Fitting a minibinder to a Cache domain-containing protein

A tryptophan sits on one strand of our target, a Cache domain-containing protein from Sphaerotilaceae. Beside it run a lysine-bearing stretch of strand and a long loop that mixes greasy and charged side chains. Against this surface we place a minibinder of 64 residues. Every structure here comes from a predictive model, and every effect on binding is computed from the modelled interface rather than measured.

Here is the target: MIQRRLCLALAFTALGALSGQAWSSERGSKDEAKALCDAAAAHVKKVGIDQAAKDFAADRSKWMTKDLFPFVQELSGVMRFHINDKMIGKNFLEVKDASGKEFSKEMVNVARSGKSGWVDYEWAHPVTKKVEDKSAFIQRVAGADLLVGVGFYR

And here is the starting binder: MIREIIKLLKEKEVNSLTFEIFLDVFESPDLDEEDPRVIRIVMIILKDNMPEYFEKNGFEKYLQ

The predicted pose of the binder on its target:
């Protein structure tokens, strides 16, 4: 089976190196989303939003584990970091999901309450092109008017 | 029906970030016009931006 030998060699050489640096091929879990959110919020607090946004963008292999990635939003609703650059600078307070939910207002409410928590909403999946169920762990950056979120698809 | 409503919303140049996000993600030849969640989000956008047209055409049933 010539094709099996060639596929194994290519996969081992190219994908092995990339997969060897990725610690898991599994989908992002709820616990992993929370852990990444905690790390991202701590980083924003440590270096400030301008530097944190640069760091997230520059090292996506570190900050985008599996299908997880952080977003940072002002409590006013203005997006400060998102993997989709078109979203940065936009005010999300009045954006509705497919159930009509203004999910960003709920995220702001969680952040203002002084608690962290999960916000459930329906969101577009860019690969499947379907509206899917999503949950994001939300927390406020201590001492700032910023929230950080990391979502996973349920 | 859904593609016709999308075309109308574009022609009216509605000022809606929800619609802007919808177009960025969903507008393609492969759009599943029969997906209930796609229908709901399009109808939410239509109701918010063209409420008289939405009501006149009896589209309330799609937001159940």
């Amino acid at each position: 089976m010539i094709q099996r030998r060639l596929c194994l060699a290519l996969a081992f050489t190219a994908l092995g190196a990339l997969s060897g640096q990725a610690w898991s091929s599994e989908r992002g879990s709820k616990d992993e989303a929370k852990a990444l959110c905690d790390a991202a919020a701590a980083h924003v607090k440590k270096v400030g939003i301008d530097q944190a946004a640069k760091d997230f963008a520059a090292d996506r292999s570190k900050w985008m584990t599996k299908d997880l990635f952080p977003f940072v939003q002002e409590l006013s609703g203005v997006m400060r970091f998102h993997i989709n650059d078109k979203m940065i600078g936009k005010n999300f307070l009045e954006v509705k999901d497919a159930s009509g939910k203004e999910f960003s207002k709920e995220m702001v409410n969680v952040a203002r309450s002084g608690k962290s928590g999960w916000v459930d909403y329906e969101w577009a999946h860019p690969v499947t092109k379907k509206v899917e169920d999503k949950s994001a762990f939300i927390q406020r950056v201590a001492g700032a008017d910023l929230l950080v979120g990391v979502g996973f698809y349920r | 029906m859904i593609r016709e409503i999308i075309k109308l919303l574009k022609e009216k140049e509605v000022n809606s970030l929800t619609f802007e996000i919808f177009l960025d993600v969903f507008e393609s030849p492969d759009l599943d016009e029969e997906d209930p969640r796609v229908i709901r989000i399009v109808m939410i956008i239509l109701k918010d931006n063209m409420p008289e047209y939405f009501e006149k055409n009896g589209f309330e049933k799609y937001l159940q």

The binder presents its second and third helices. Helix 2 lies along the target's Met87, Phe92, Val95 and Trp123, while helix 3 faces Lys96, Ala98, Glu122 and Asp133. We compare each design with the best so far, which we call the reference. Every residue we replace is the binder's, and the partners it touches are the target's.

We begin with Arg40 to Val. This helix 3 arginine forms a salt bridge with Glu122 and a hydrogen bond to the backbone of Ala98. Computed for this replacement: far weaker binding. Valine only grazes Ala98. Short and uncharged, it can make neither polar interaction, which probably explains the loss. We keep the arginine.

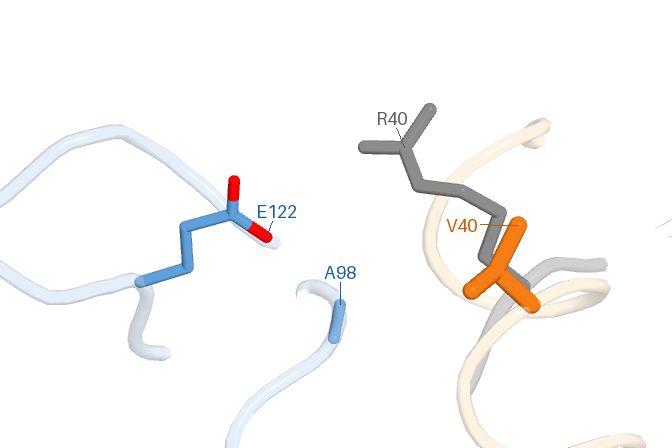
Arg40 to Val near Ala98 and Glu122, with the old side chain gray, the new one orange and target residues blue. Here and below, any dashes link polar atoms that lie close in one sampled model; the text follows the consensus of the predictions, so the two can differ.

One turn along, we try Ile44 to Asn. The isoleucine rests against Lys96 and Ala98. Binding-wise, the variant is predicted to be impaired. Asparagine merely brushes the loop from Asp97 to Gly100, suggesting that this spot needs a nonpolar side chain with some reach. The reference stands.

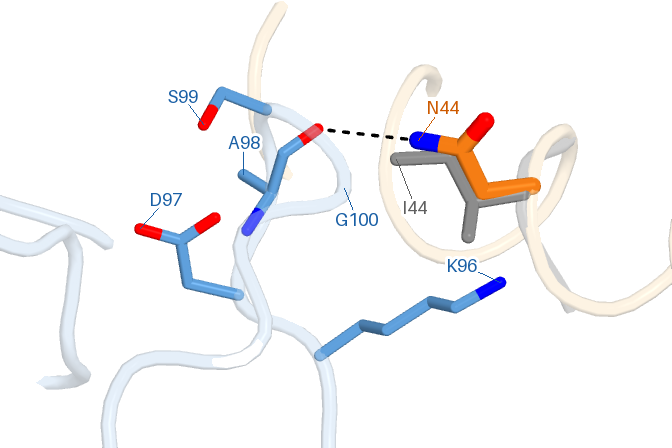
Ile44 to Asn beside the target loop from Lys96 to Gly100.

Between those positions comes Ile41 to Leu, where the isoleucine contacts Asp97 and Ala98. For this variant, the predicted strength of binding grows. Leucine keeps Ala98 and lets go of Asp97, so the contacts offer no obvious reason for the gain. Leu41 joins the reference.

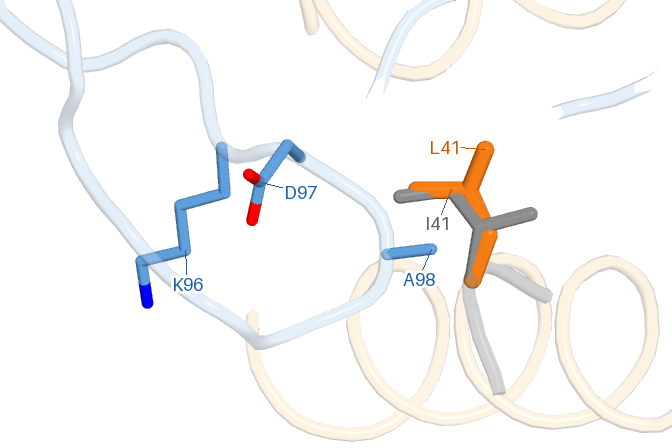
Ile41 to Leu, shown with Lys96, Asp97 and Ala98.

Over on helix 2, we make Thr18 to Leu. The threonine hydrogen-bonds to the backbone of Lys96. With leucine, the modelled binder grips the target about the same. The new side chain leans on Lys96, while the binder's Ile21 loses Val95. Nonpolar contact may be compensating for the missing hydrogen bond. Threonine stays.

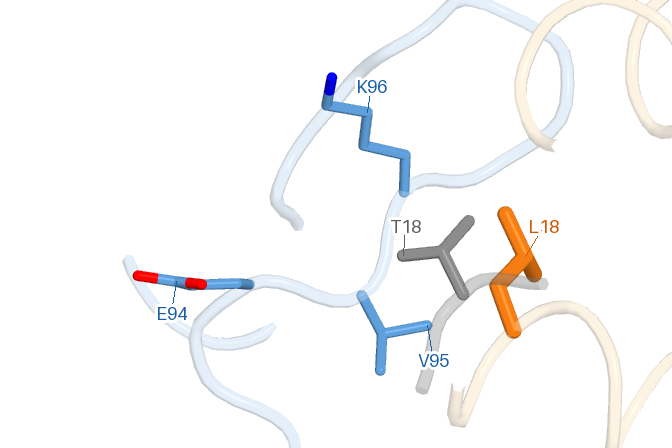
Thr18 to Leu, shown with Glu94, Val95 and Lys96.

Now take Thr18 to Glu, starting from that same backbone hydrogen bond. What this produces, in the prediction, is weaker binding. Glutamate preserves the bond and touches Val95, which Ile21 again loses. The bond alone is evidently insufficient, and a negative charge may sit poorly near this loop's acidic residues. We set it aside.

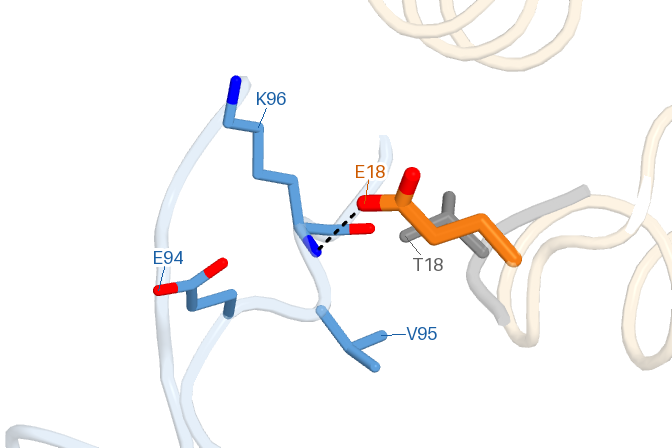
Thr18 to Glu beside target residues Glu94 to Lys96.

Thr18 to Tyr puts a ring in place of the small partner of Lys96. Computed here: much weaker binding. Tyrosine meets Val95 without making the hydrogen bond, and contacts change along the helix, with the binder's Asp24 trading Asn84 and Lys86 for Lys129. The ring is plausibly too bulky to fit undisturbed, and we retain threonine.

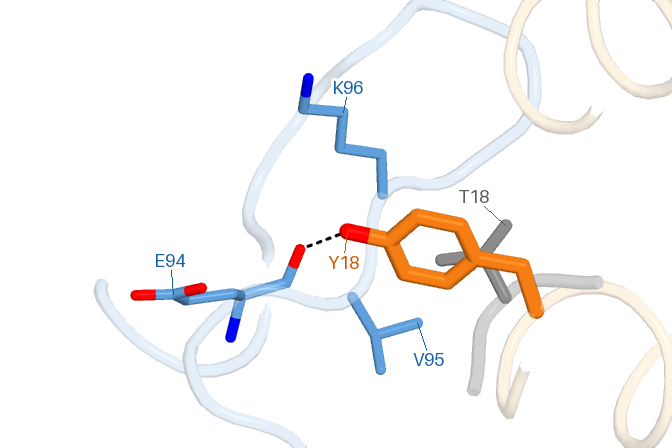
Thr18 to Tyr, with Glu94, Val95 and Lys96 drawn.

We return to helix 3 for Leu41 to Val, where leucine lies against Ala98. Binding-wise, the prediction is essentially unchanged. Valine also reaches Ala98, but the binder shifts: its Phe22 gains Trp123, Ala124 and Val131, while Thr18 and Glu20 lose their polar contacts. These changes may cancel out. Leucine remains.

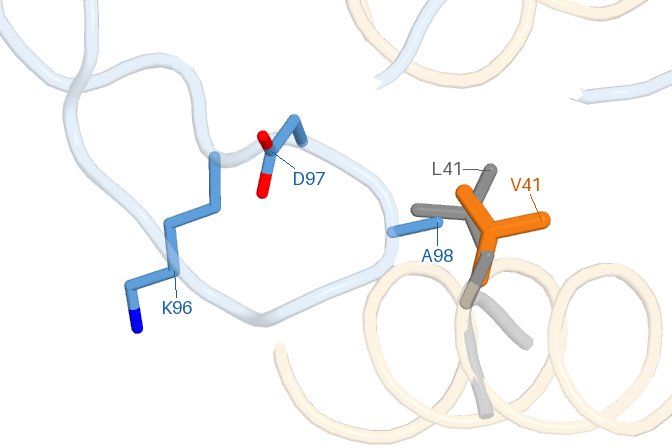
Leu41 to Val, shown with Lys96, Asp97 and Ala98.

The next design pairs Glu20 to Arg with Asp32 to Pro. Glu20 forms a salt bridge with Lys90, and Asp32, in a loop, just skims Lys130. For this pair, the predicted strength of binding shrinks. Arginine finds no lasting partner, proline grazes Lys129, and the binder's Asp24 swaps its polar partners for Lys90. Facing a lysine with a positive charge is a plausible cost, but we cannot separate the replacements, and we keep neither.

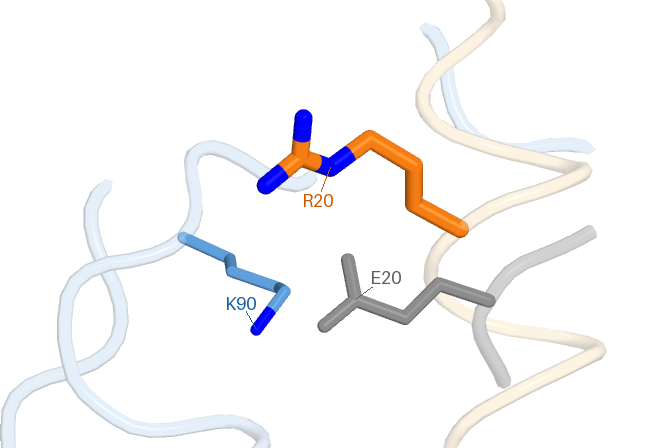
Glu20 to Arg, shown with the target's Lys90.

Consider Ile21 to Leu, in the middle of helix 2, where isoleucine touches Met87, Phe92, Val95 and Trp123. With leucine, the binder is predicted to grip the target better. The partners are the same, but the pose moves. The binder's Leu17 gains Met87 and its Phe22 settles onto Trp123 and Ala124, while Asp24 and Phe26 give up contacts. That reseating may be the benefit. Leu21 enters the reference.

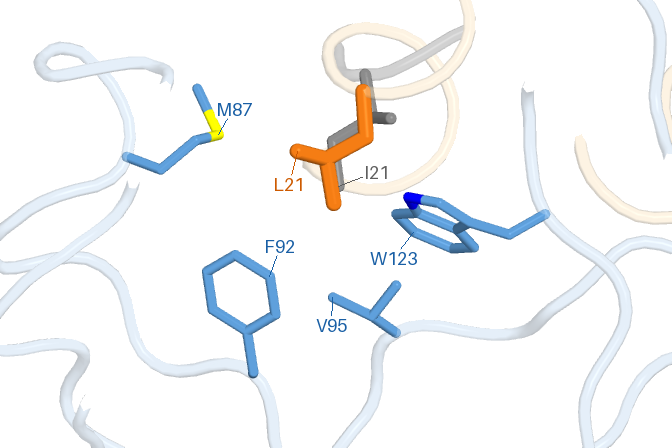
Ile21 to Leu among Met87, Phe92, Val95 and Trp123.

Now we combine Leu17 to Gln and Val38 to Leu. Leu17 nestles among Met87, Lys90, Phe92 and Val95, whereas Val38 has no persistent partner. What the pair produces is far weaker predicted binding. Glutamine makes only glancing contact, and Leu38 still stays clear of the target. Losing a greasy anchor is the likelier cause, though Leu38 could disturb the binder itself. Both are dropped.

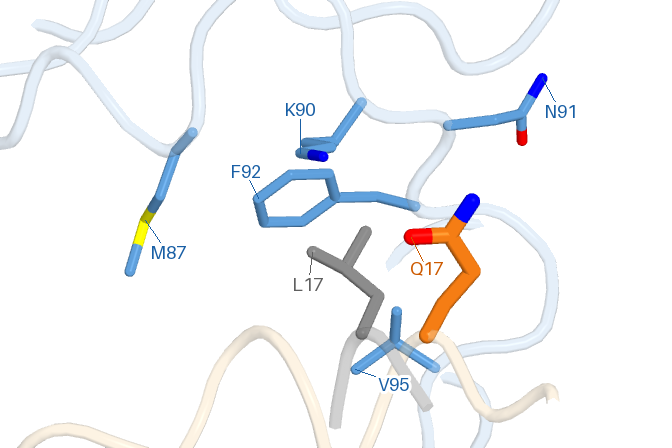
Leu17 to Gln, shown with Met87, Lys90, Asn91, Phe92 and Val95.

Phe26 to Tyr changes a helix 2 ring that, in the current pose, has no stable hold on the target. Computed for this design: weaker binding. Tyrosine contacts Ala124 and Val131 and hydrogen-bonds to the Ala124 backbone, but the binder shifts and its Phe22 loses Trp123, Ala124 and Val131. The rings seem to compete for one patch, so a new hydrogen bond can come at a net cost. Phe26 stays.

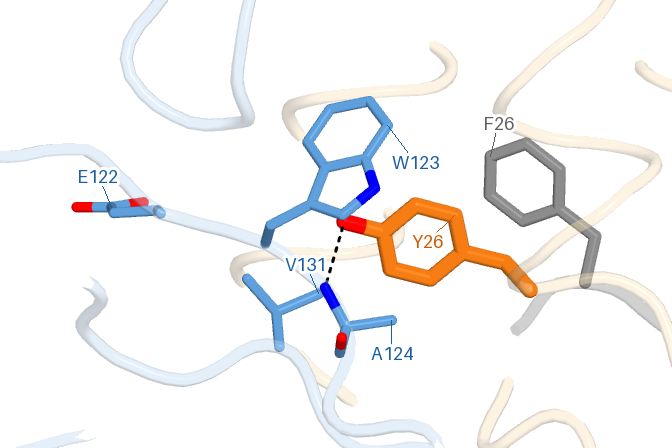
Phe26 to Tyr near Glu122, Trp123, Ala124 and Val131.

We next join Leu21 to Ser with Arg37 to Lys. The leucine touches Met87, Phe92, Val95 and Trp123, while the helix 3 arginine lies on Val131 and pairs with Glu122 and Asp133. Binding-wise, this variant is predicted to be improved. Lysine preserves the arginine's contacts, serine retains only Trp123, and the binder's Ile44 regains Ala98. A smaller residue might let the helices settle, but the contacts do not really explain the result, and this design cannot apportion credit. Both replacements go into the reference.

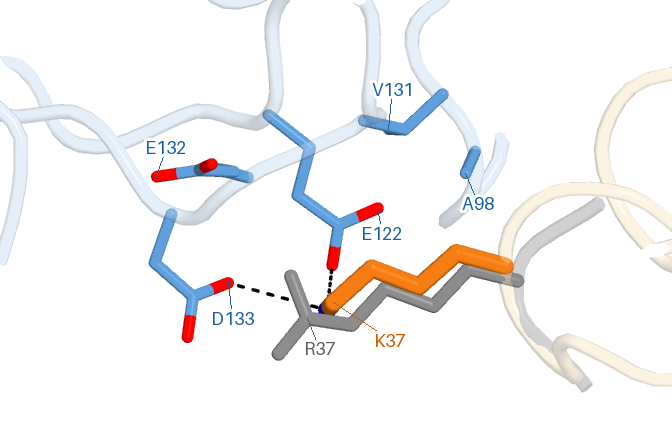
Arg37 to Lys, shown with Ala98, Glu122, Val131 and Asp133.

From there we try Phe22 to Tyr with Lys37 to Arg. The phenylalanine covers Trp123, Ala124 and Val131, and the lysine bridges Glu122 and Asp133. For this variant, the predicted strength of binding persists. Tyrosine gives up Ala124 but hydrogen-bonds to the Glu122 backbone, while arginine keeps the Asp133 salt bridge. These look like even trades, and the reference is unchanged.

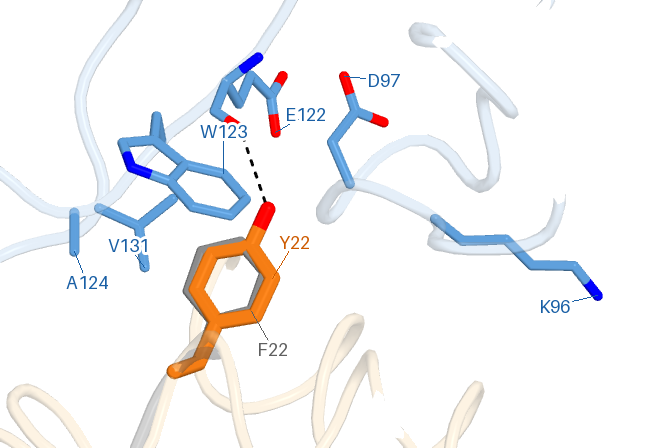
Phe22 to Tyr near Glu122, Trp123, Ala124 and Val131.

Val25 to Tyr alters a helix 2 residue tucked against Ala124, Lys130 and Val131. With tyrosine, the modelled binder grips the target far worse. The ring keeps those partners and adds Lys129, but elsewhere the binder's Phe22 loses Val131, and Asp24 and Lys37 each lose a salt bridge. It probably props the interface apart. We keep valine.

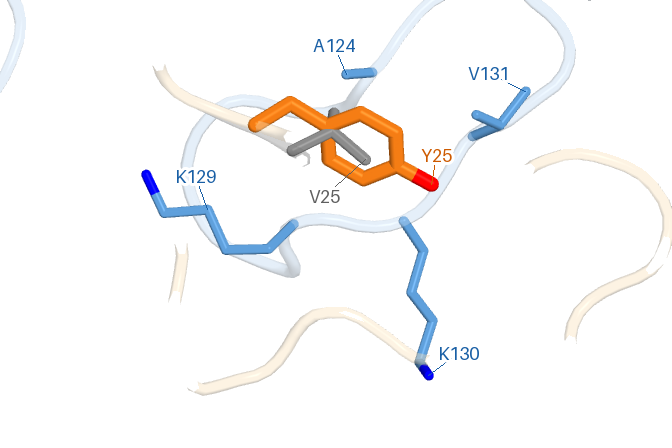
Val25 to Tyr among Ala124, Lys129, Lys130 and Val131.

Here is Phe22 to Tyr alone, again replacing the ring over Trp123, Ala124 and Val131. What it produces is roughly unaltered predicted binding. The hydrogen bond to Glu122 reappears and the Ala124 contact goes, so either ring seems to serve, and we stay with phenylalanine. Since Tyr22 fares alike with Lys37 or Arg37, the earlier gain may owe more to Ser21.

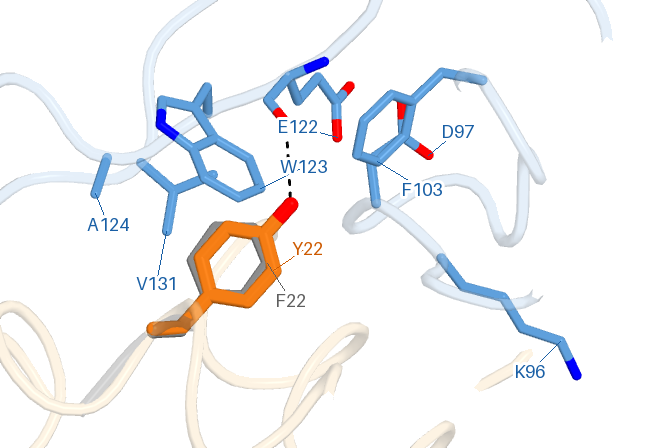
Phe22 to Tyr on its own, shown with Glu122, Trp123, Ala124 and Val131.

Val25 to Thr exchanges a methyl for a hydroxyl in the residue touching Ala124, Lys130 and Val131. Computed for this replacement: far weaker binding. Threonine holds only Ala124, and the binder's Ser21 and Phe22 both leave Trp123 as Phe26 moves in. Taken with the tyrosine result, this suggests that the position must be both compact and nonpolar. Valine remains.

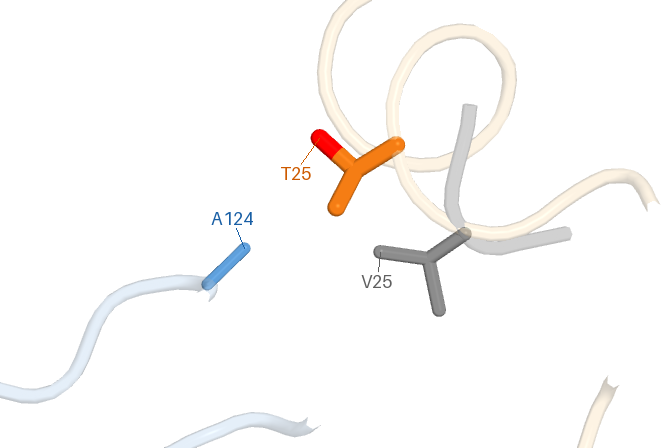
Val25 to Thr beside Ala124, with the old binder laid onto the new pose.

On helix 3 we make Ile44 to Pro, replacing the side chain that rests on Lys96 and Ala98. Binding-wise, the variant is impaired in the model. Proline loses touch with the target, and the salt bridge from the binder's Asp48 to Lys96 disappears. Like asparagine, it seems unable to supply the packing, and it may also distort the helix. Isoleucine stays.

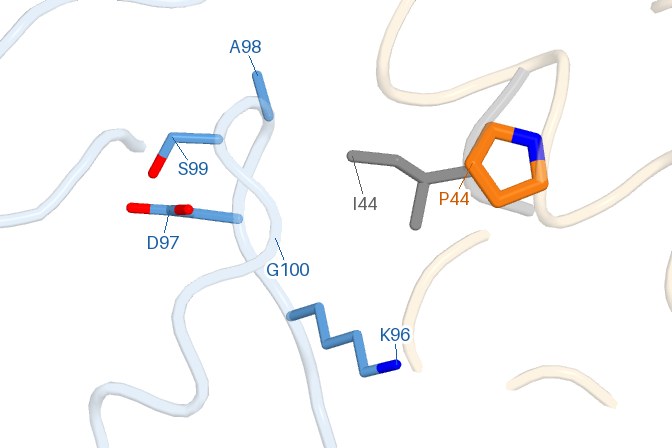
Ile44 to Pro beside the loop from Lys96 to Gly100.

Now Phe22 to His comes with Ser28 to Gly. Phe22 spans Trp123, Ala124 and Val131, and Ser28, in the loop after helix 2, touches Lys129. For this pair, the predicted strength of binding falls. Histidine keeps only Trp123, glycine makes no lasting contact, and the binder's Asp24 loses Lys129. A smaller, more polar ring or a looser loop could be responsible. Neither is retained.

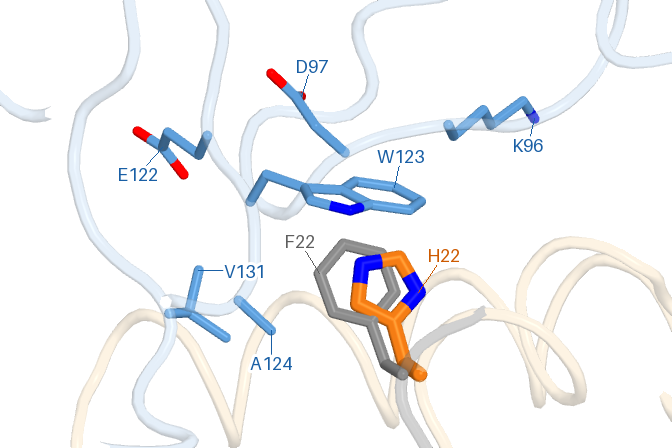
Phe22 to His near Trp123, Ala124 and Val131.

We also pair Leu17 to Phe with Thr18 to Pro. Leu17 sits among Met87, Lys90, Phe92 and Val95, and Thr18 bonds to the Lys96 backbone. With these replacements, the binder is predicted to grip far worse. Phenylalanine keeps the leucine's partners and adds Asn91, but proline is disengaged, and contacts with Lys129, Lys130 and Val131 fall away further along the binder. Crowding by the ring, helix strain from proline, or both could be the cause. The reference stands.

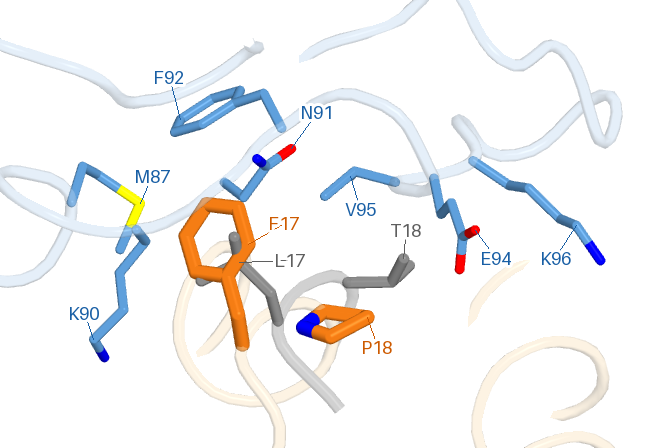
Leu17 to Phe and Thr18 to Pro, shown with Met87, Lys90, Phe92, Val95 and Lys96.

Our best design therefore carries Ser21, Lys37 and Leu41. Its modelled interface is confident, and its predicted binding is far better than that of the starting binder.

Its sequence is: MIREIIKLLKEKEVNSLTFESFLDVFESPDLDEEDPKVIRLVMIILKDNMPEYFEKNGFEKYLQ

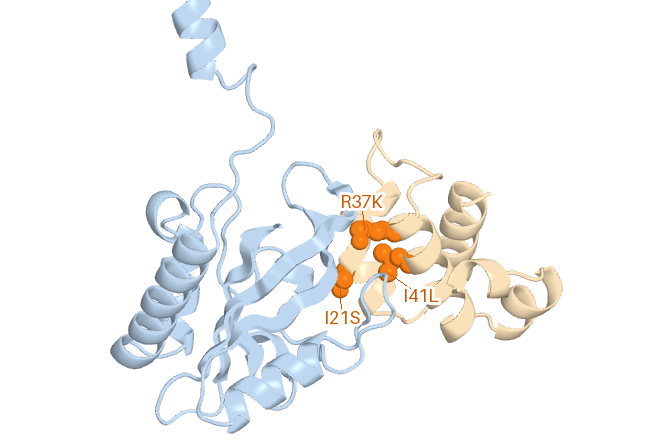
The final complex, with the target pale blue, the binder pale orange and side chains that differ from the start as orange spheres.

So what does this target want? On helix 2, the predictions favor leucine at binder position 17 against the target's Met87, Phe92 and Val95, phenylalanine or tyrosine at 22 over Trp123, and valine at 25 against Ala124 and Val131. Position 21 can be as small as serine, and 18 accepts threonine or leucine. On helix 3, they favor leucine or valine at 41 and isoleucine at 44, both against Ala98.

Around this packing, the predictions favor complementary charges: lysine or arginine at 37 for the target's Glu122 and Asp133, and arginine at 40, reaching the Ala98 backbone. The best design also keeps acids at 20, 24 and 48, facing Lys90, Lys129 and Lys96. The things to avoid are tyrosine at 18, 25 or 26, glutamate at 18, polar residues at 25 or 44, proline in the contacting helices, and any new contact that pulls the binder's Phe22 off the target's tryptophan.